# Side-chain variants of a minibinder against an arachnid peptidyl-tRNA hydrolase

The target is a peptidyl-tRNA hydrolase from Arachnida, possibly a single domain of the full protein. The site consists of helices and adjoining loops, with hydrophobic side chains set among many acidic ones.

Target sequence: MDEERQAGDGEETPKSPKGRPTKWLPNQHYLEVLLNMGISRNAAVKALYYTGNQGPDFAAAWIFENSDADLDTPLEDIGSLDESDTEEDDAPEVFKMVFVVNMELEMGMGKIAAQVGHAAVGLYRFLLQDEPKYANMLLLWEDYGETKIALRADTTERLLELEKEAKALNLPTYLVQDAGRTQVPAGSNTVLGIMGRLDVVDKVTGGLRLL

Starting 76-residue minibinder: SKSREEKVQKFKNTALYMINNPGLHAKAVKRFYKAFIKSLGKAVLAKMTLEQKRKIKDLFKSYGIDVRGFLLLLQN

A model of the two together, with the target as the first chain:
Amino acid sequence: MDEERQAGDGEETPKSPKGRPTKWLPNQHYLEVLLNMGISRNAAVKALYYTGNQGPDFAAAWIFENSDADLDTPLEDIGSLDESDTEEDDAPEVFKMVFVVNMELEMGMGKIAAQVGHAAVGLYRFLLQDEPKYANMLLLWEDYGETKIALRADTTERLLELEKEAKALNLPTYLVQDAGRTQVPAGSNTVLGIMGRLDVVDKVTGGLRLL
Amino acid sequence: SKSREEKVQKFKNTALYMINNPGLHAKAVKRFYKAFIKSLGKAVLAKMTLEQKRKIKDLFKSYGIDVRGFLLLLQN
Repeated sequence: MDEERQAGDGEETPKSPKGRPTKWLPNQHYLEVLLNMGISRNAAVKALYYTGNQGPDFAAAWIFENSDADLDTPLEDIGSLDESDTEEDDAPEVFKMVFVVNMELEMGMGKIAAQVGHAAVGLYRFLLQDEPKYANMLLLWEDYGETKIALRADTTERLLELEKEAKALNLPTYLVQDAGRTQVPAGSNTVLGIMGRLDVVDKVTGGLRLL
Repeated sequence: SKSREEKVQKFKNTALYMINNPGLHAKAVKRFYKAFIKSLGKAVLAKMTLEQKRKIKDLFKSYGIDVRGFLLLLQN
């Protein structure tokens, strides 16, 4: 108990004709927060008592730390206990987003930058439309720095083959088609976005040169 | 199973409270993280939206917690 908070947090103890405080009372605001979490009144009152009535966060943490009756926690403390011989198998998976630029179109640098931007936004929006499938990958990718790699394909035909290969591996893709406002005809296939685990994406794009 | 489902929901509700409340005590967040990793955290994550998962991860990181254990719960 590092923080000091009194029961009733600024409330006076009930006055008694005998001059004594009645008894310890939980802070009512903290109690209501715990009840709204679905914690029983008895557990909430005990937790506030044993954690010094300092806040619902201390009390809630105490409850879960001290009431794991379900004991079927299948995972140990990852990387916090002994020298686990599964450290390599416990490493988080790494993901990247790659952008394959169609070099056949001879786009200028500014156009390429804009089309890669379209691919990134388009692919990200596509992934967000099916969160149950993609949420965990997105979180892992974000934590690793949102790695993005730009690559080249020499021809439109090669670009479309790469899209087909990625889809065959169940990799999410987004193919940018230009609206025809600058430099390239309308409907041109400018950039292919692909996202996935490093090793799986490399099966499709690992032979391509960096942009 | 009904009792387990209730515990998962309570755990989720506590996580959501912590996400939505600035100025939490570091000891409390760290204790909650340990319970999260050791107990029903994977089941709680399965019931969270992407935004909720992101927020709880960022909460733990903001308190200096090494979230490798959290990230491993996400993959399966």

All structures and effects described here are computational predictions, unconfirmed by experiment. Each design is made from the best design so far and compared with it, and mutations always refer to the binder.

## The interface rim and binder helix 1

In the presence of K7R+K38L+L71H, predicted binding appears essentially unaffected. Binder H71 keeps the leucine's contacts with target P92, L140 and D143 and adds hydrogen bonds to D143 and Y144. However, binder L38 gives up a salt bridge to target D77, binder R7 stays peripheral, and the shifted pose lacks the bridge from binder K61 to target D143. Gains and losses may cancel, and the mutations are not retained.

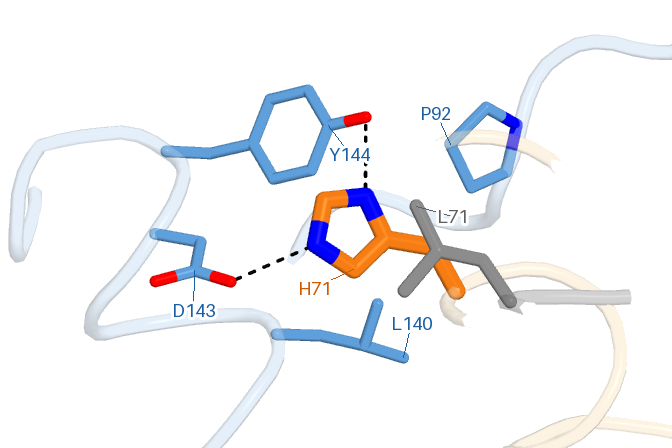
L71H beside target P92, L140, D143 and Y144, with the old side chain in gray, the new one in orange and target residues in blue. In every panel, a dashed line is a polar contact in that particular model; the description keeps to bonds found in a majority of the models.

Introducing F11M increases the binder's predicted affinity. Both side chains rest against target F64 from helix 1, but flexible methionine may fit the ring more comfortably. Binder H25 and K27 also gain contact with target D57 and F58, respectively. F11M is carried forward.

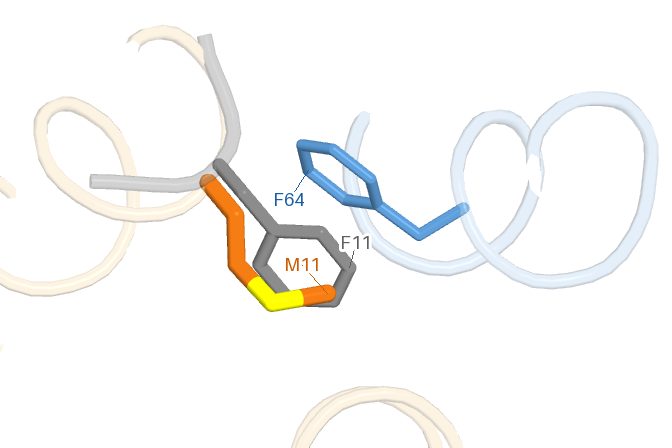
F11M beside target F64.

The L40Y variant is predicted to bind about as tightly as the best design so far. At this helix 2 position, leucine only grazes target D72 and tyrosine only grazes target S67 and D68, so neither seems to contribute much. Leucine stays.

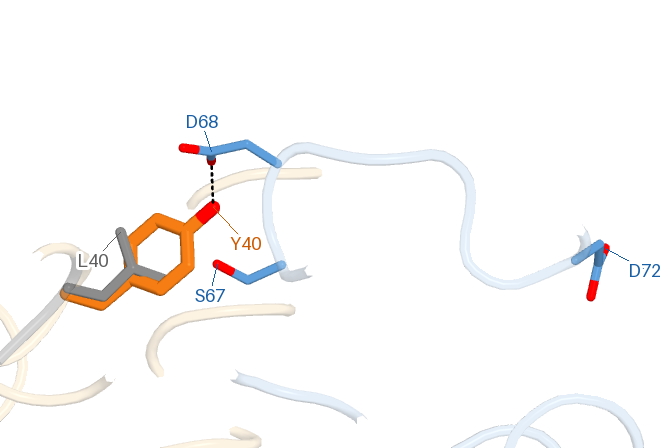
L40Y with target S67, D68 and D72.

With K7R alone, the modelled hold on the target is neither tighter nor looser. The lysine in helix 1 lies loosely against target F64, S67, D68 and D72, whereas arginine forms a salt bridge with D72. An ion pair at the rim competes with water, which may explain the lack of benefit. The mutation is set aside.

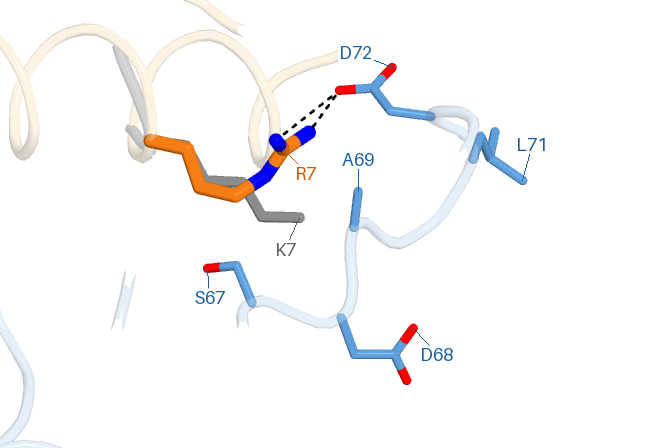
K7R with target S67, D68, A69, L71 and D72.

## Binder helices 3 and 1

With R54K in place, the binder is expected to bind less well. Like arginine, lysine reaches from helix 3 to lie against target L139 and pair with E142, although binder R68 loses contact with target T86 and P92. The broader guanidinium group may hold the geometry better, but the local contacts do not show this. Arginine is kept.

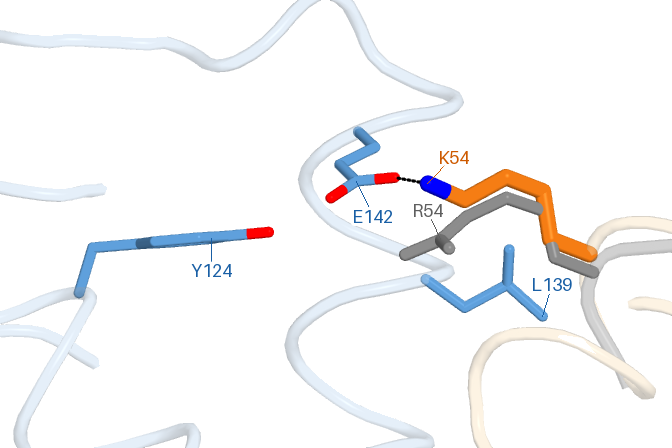
R54K with target Y124, L139 and E142.

Where K53Y is made, predicted affinity falls sharply. The lysine in helix 3 donates a hydrogen bond to target N136 and lies along L139, while the variant yields no reliable bound arrangement. A rigid ring may be unable to replace that slender donor, and the mutation is discarded.

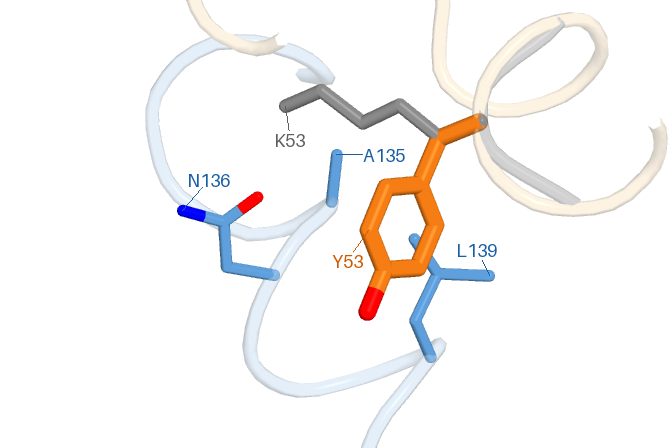
K53Y laid onto the earlier design's pose, with target A135, N136 and L139.

In the presence of K7M, predicted binding appears enhanced. Methionine settles against target F64 and S67, which lysine only brushed. Since arginine's salt bridge brought no gain, nonpolar packing seems more useful than charge at this helix 1 position. K7M joins F11M.

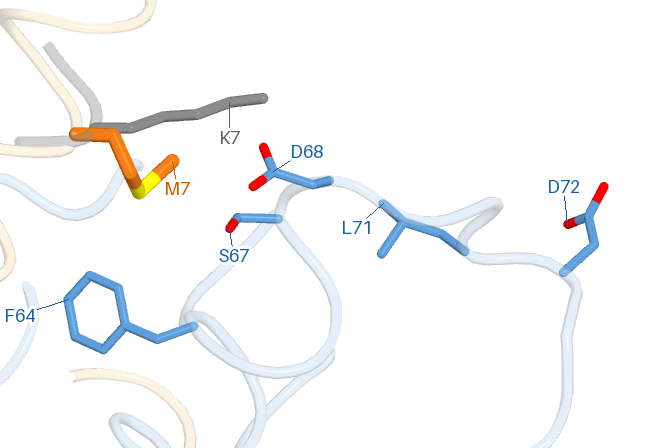
K7M with target F64, S67, D68, L71 and D72.

Introducing M11W+K53N+K57E greatly decreases predicted affinity. The complex cannot be placed with confidence, so only the former contacts offer clues. Tryptophan may crowd target F64, asparagine may be too short to reach target N136, and glutamate puts a like charge where lysine paired with target D143. The effects cannot be separated, and none of these mutations is kept.

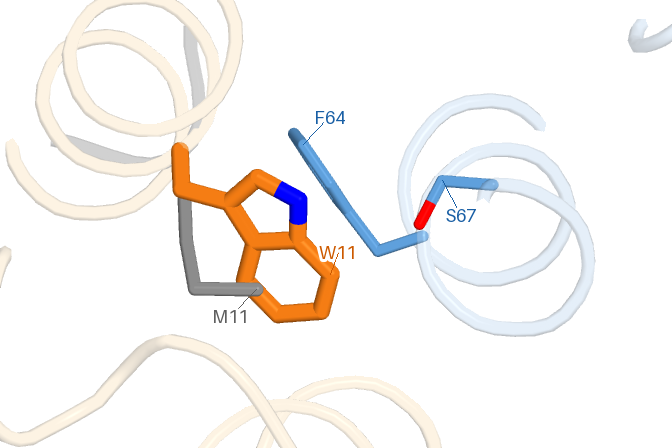
M11W laid onto the earlier design's pose, with target F64 and S67.

The L50N variant is predicted to bind far less tightly than the best design so far. Leucine in helix 3 sits against target E131, A135 and L139, with a backbone hydrogen bond to E131, whereas asparagine finds no stable partner. The pose shifts, separating binder K53 from target N136 and binder R54 from target L139 and E142. Leucine therefore seems to anchor this end of the helix, and it stays.

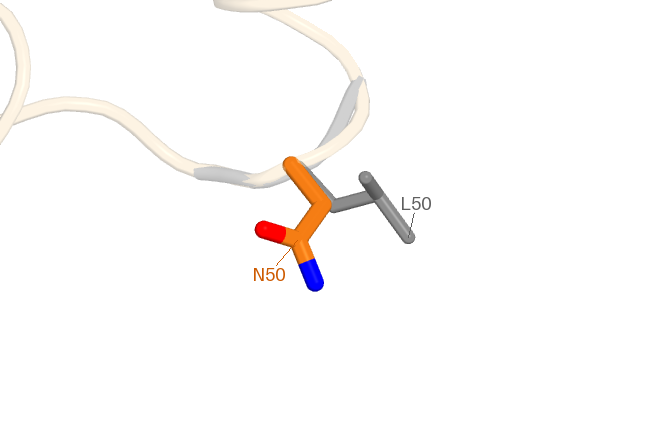
L50N, with the old binder laid onto the new pose.

With L24F+L50F+K61Q, the modelled hold is much looser. Binder loop residue 24 moves from target D57 to T51, G52 and Q54, and binder Q61 cannot maintain the salt bridge to target D143. Binder F50 adds contact with target L128 and L138, yet the pose shifts and binder K10 leaves target G38, I39 and F64. No single mutation can be blamed, and the set is dropped.

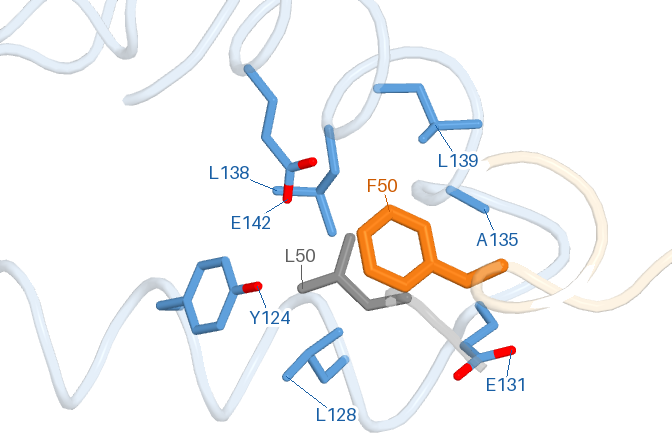
L50F with target Y124, L128, E131, A135, L138, L139 and E142.

## Binder helix 2 and the surrounding contacts

With R31G in place, the binder is expected to bind less well. Arginine's salt bridge to target E65 disappears, and glycine merely skims target Y50, N66 and L81. The pose shifts, again detaching binder K10. Both the lost charge pair and glycine's tendency to loosen helices could contribute, and arginine remains in helix 2.

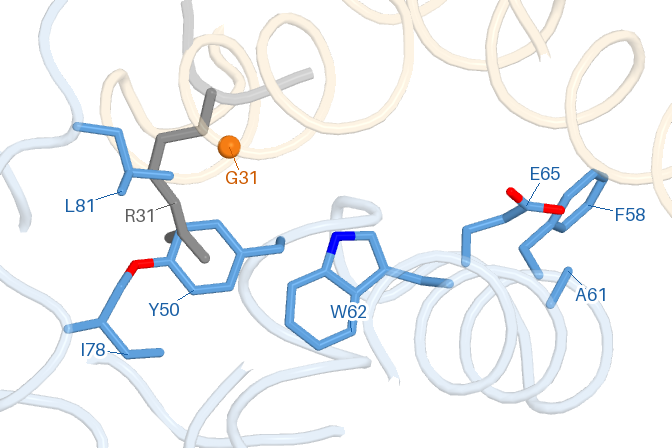
R31G with target Y50, F58, A61, W62, E65, I78 and L81.

Where K27E is made, predicted affinity climbs. Lysine and glutamate both lean on target F58 from helix 2, so the contacts do not explain the gain. Glutamate could stabilize the helix by pairing with binder R31 one turn away, though this is conjecture. K27E is carried forward.

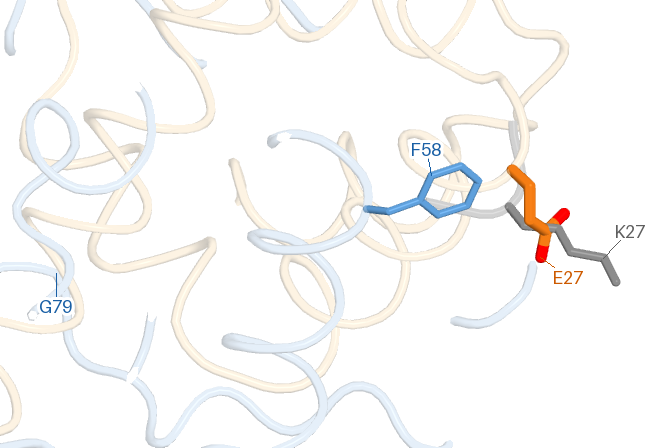
K27E with target F58 and G79.

In the presence of I56L, predicted binding appears about the same. Neither isomer engages the target consistently from this helix 3 position, which fits a neutral exchange. Isoleucine is kept.

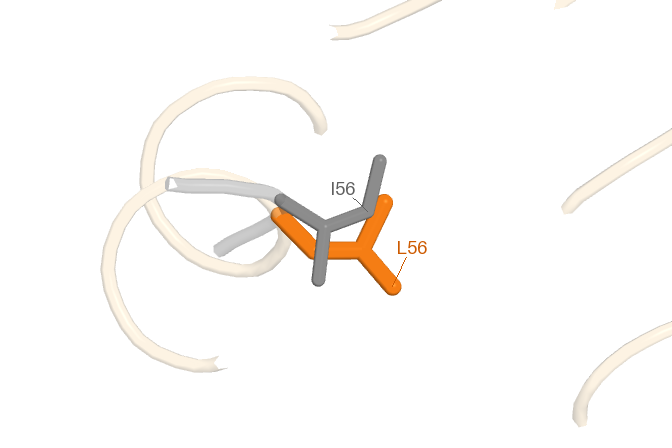
I56L in the binder.

Introducing I37V+K61R+Q75N increases predicted affinity. In the binder's tail, the shorter N75 keeps a hydrogen bond to the backbone of target E93 and adds one to that of A91, while the backbone of binder N76 now bonds to target E93. Binder R61 preserves the salt bridge to target D143, and binder V37 just reaches target I78. The tail is a plausible source of the gain, but no design isolates it. All three mutations are adopted.

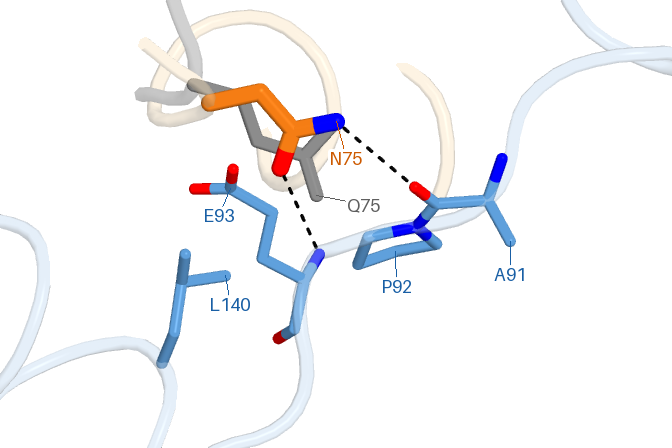
Q75N with target A91, P92, E93 and L140.

The Y33R+V37I+L50F variant is predicted to bind far less tightly than the best design so far. Binder R33 and the restored I37 have no lasting contact with the target. Binder F50 extends beyond target A135, L138 and L139 to L128 and E131, but the pose shifts, parting binder A35 from target F64 and binder K57 from target L139. The ring may be too bulky, although L50F is never tested alone. The set is rejected.

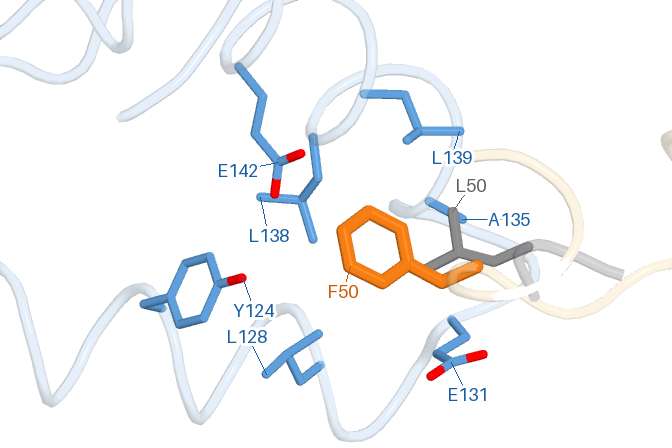
L50F among target Y124, L128, E131, A135, L138, L139 and E142.

With Y33V, the modelled hold is looser. Neither residue steadily touches the target, so the effect is probably indirect, perhaps through support that tyrosine gives helix 2. Among scattered changes, binder R54 gains a hydrogen bond to target Y124, while binder K10, L50 and K57 lose contact with target I39, L138 and L139, respectively. Tyrosine stays.

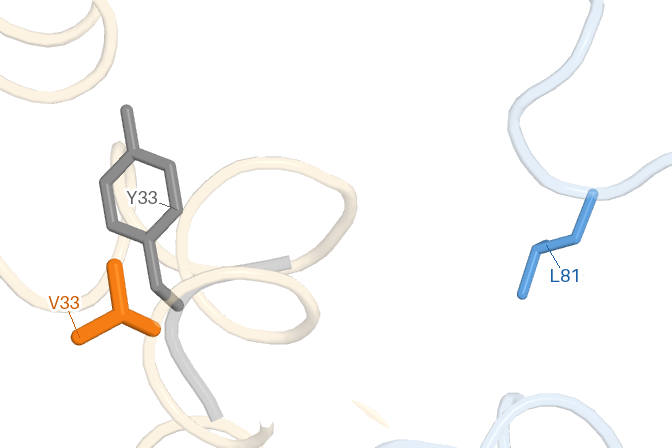
Y33V with target L81.

With M7F+T14I+L50N in place, the binder is expected to bind much less well. Binder residue 7 slides from target F64 to S67, and residue 14 trades target M37 for I39, A60 and I63. Binder N50 hydrogen-bonds to target E131 but lacks leucine's packing against L138 and L139, and the pose shifts. L50N was damaging alone and may account for much of the loss, leaving the other mutations unresolved. None is retained.

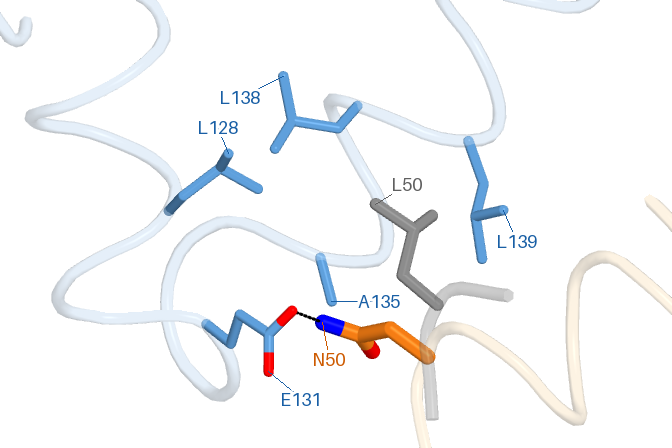
L50N with target L128, E131, A135, L138 and L139.

## The whole interface

The best design overall carries K7M+F11M+K27E+I37V+K61R+Q75N. It is predicted to bind far better than the starting design, and its interface is modelled with confidence.

Final sequence: SKSREEMVQKMKNTALYMINNPGLHAEAVKRFYKAFVKSLGKAVLAKMTLEQKRKIKDLFRSYGIDVRGFLLLLNN

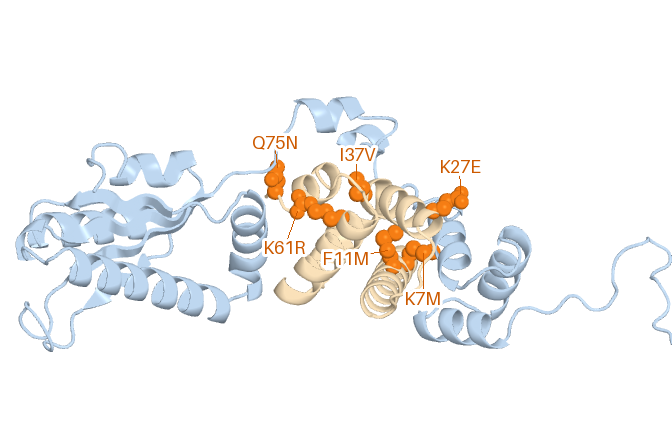
The final complex, with the target in pale blue, the binder in pale orange and side chains that differ from the start as orange spheres.

Around target F64, the predictions favor flexible nonpolar side chains, specifically methionine at binder positions 7 and 11. Binder K10, N13, T14 and Y17 continue this surface across the target's M37 region. In helix 2, they favor glutamate at 27 beside target F58, arginine at 31 opposite target E65, and tyrosine at 33 despite its lack of direct contact.

Along the target helix spanning E131 to D143, the predictions favor leucine at binder position 50, lysine at 53 and arginine at 54, with positive charges at 57 and 61 facing target D143. Binder leucines 71, 72 and 74 cover the surface around target P92 and L140, and binder N75 bonds to the target's loop backbone, though its individual benefit is uncertain.

The predictions argue against asparagine at binder position 50, tyrosine at 53, lysine at 54, glycine at 31 and valine at 33. Phenylalanine at 50 and an acid at 57 are suspect, but only from combined mutations. Added local contacts bring no predicted benefit in the designs where the binder also shifts away from its established ones.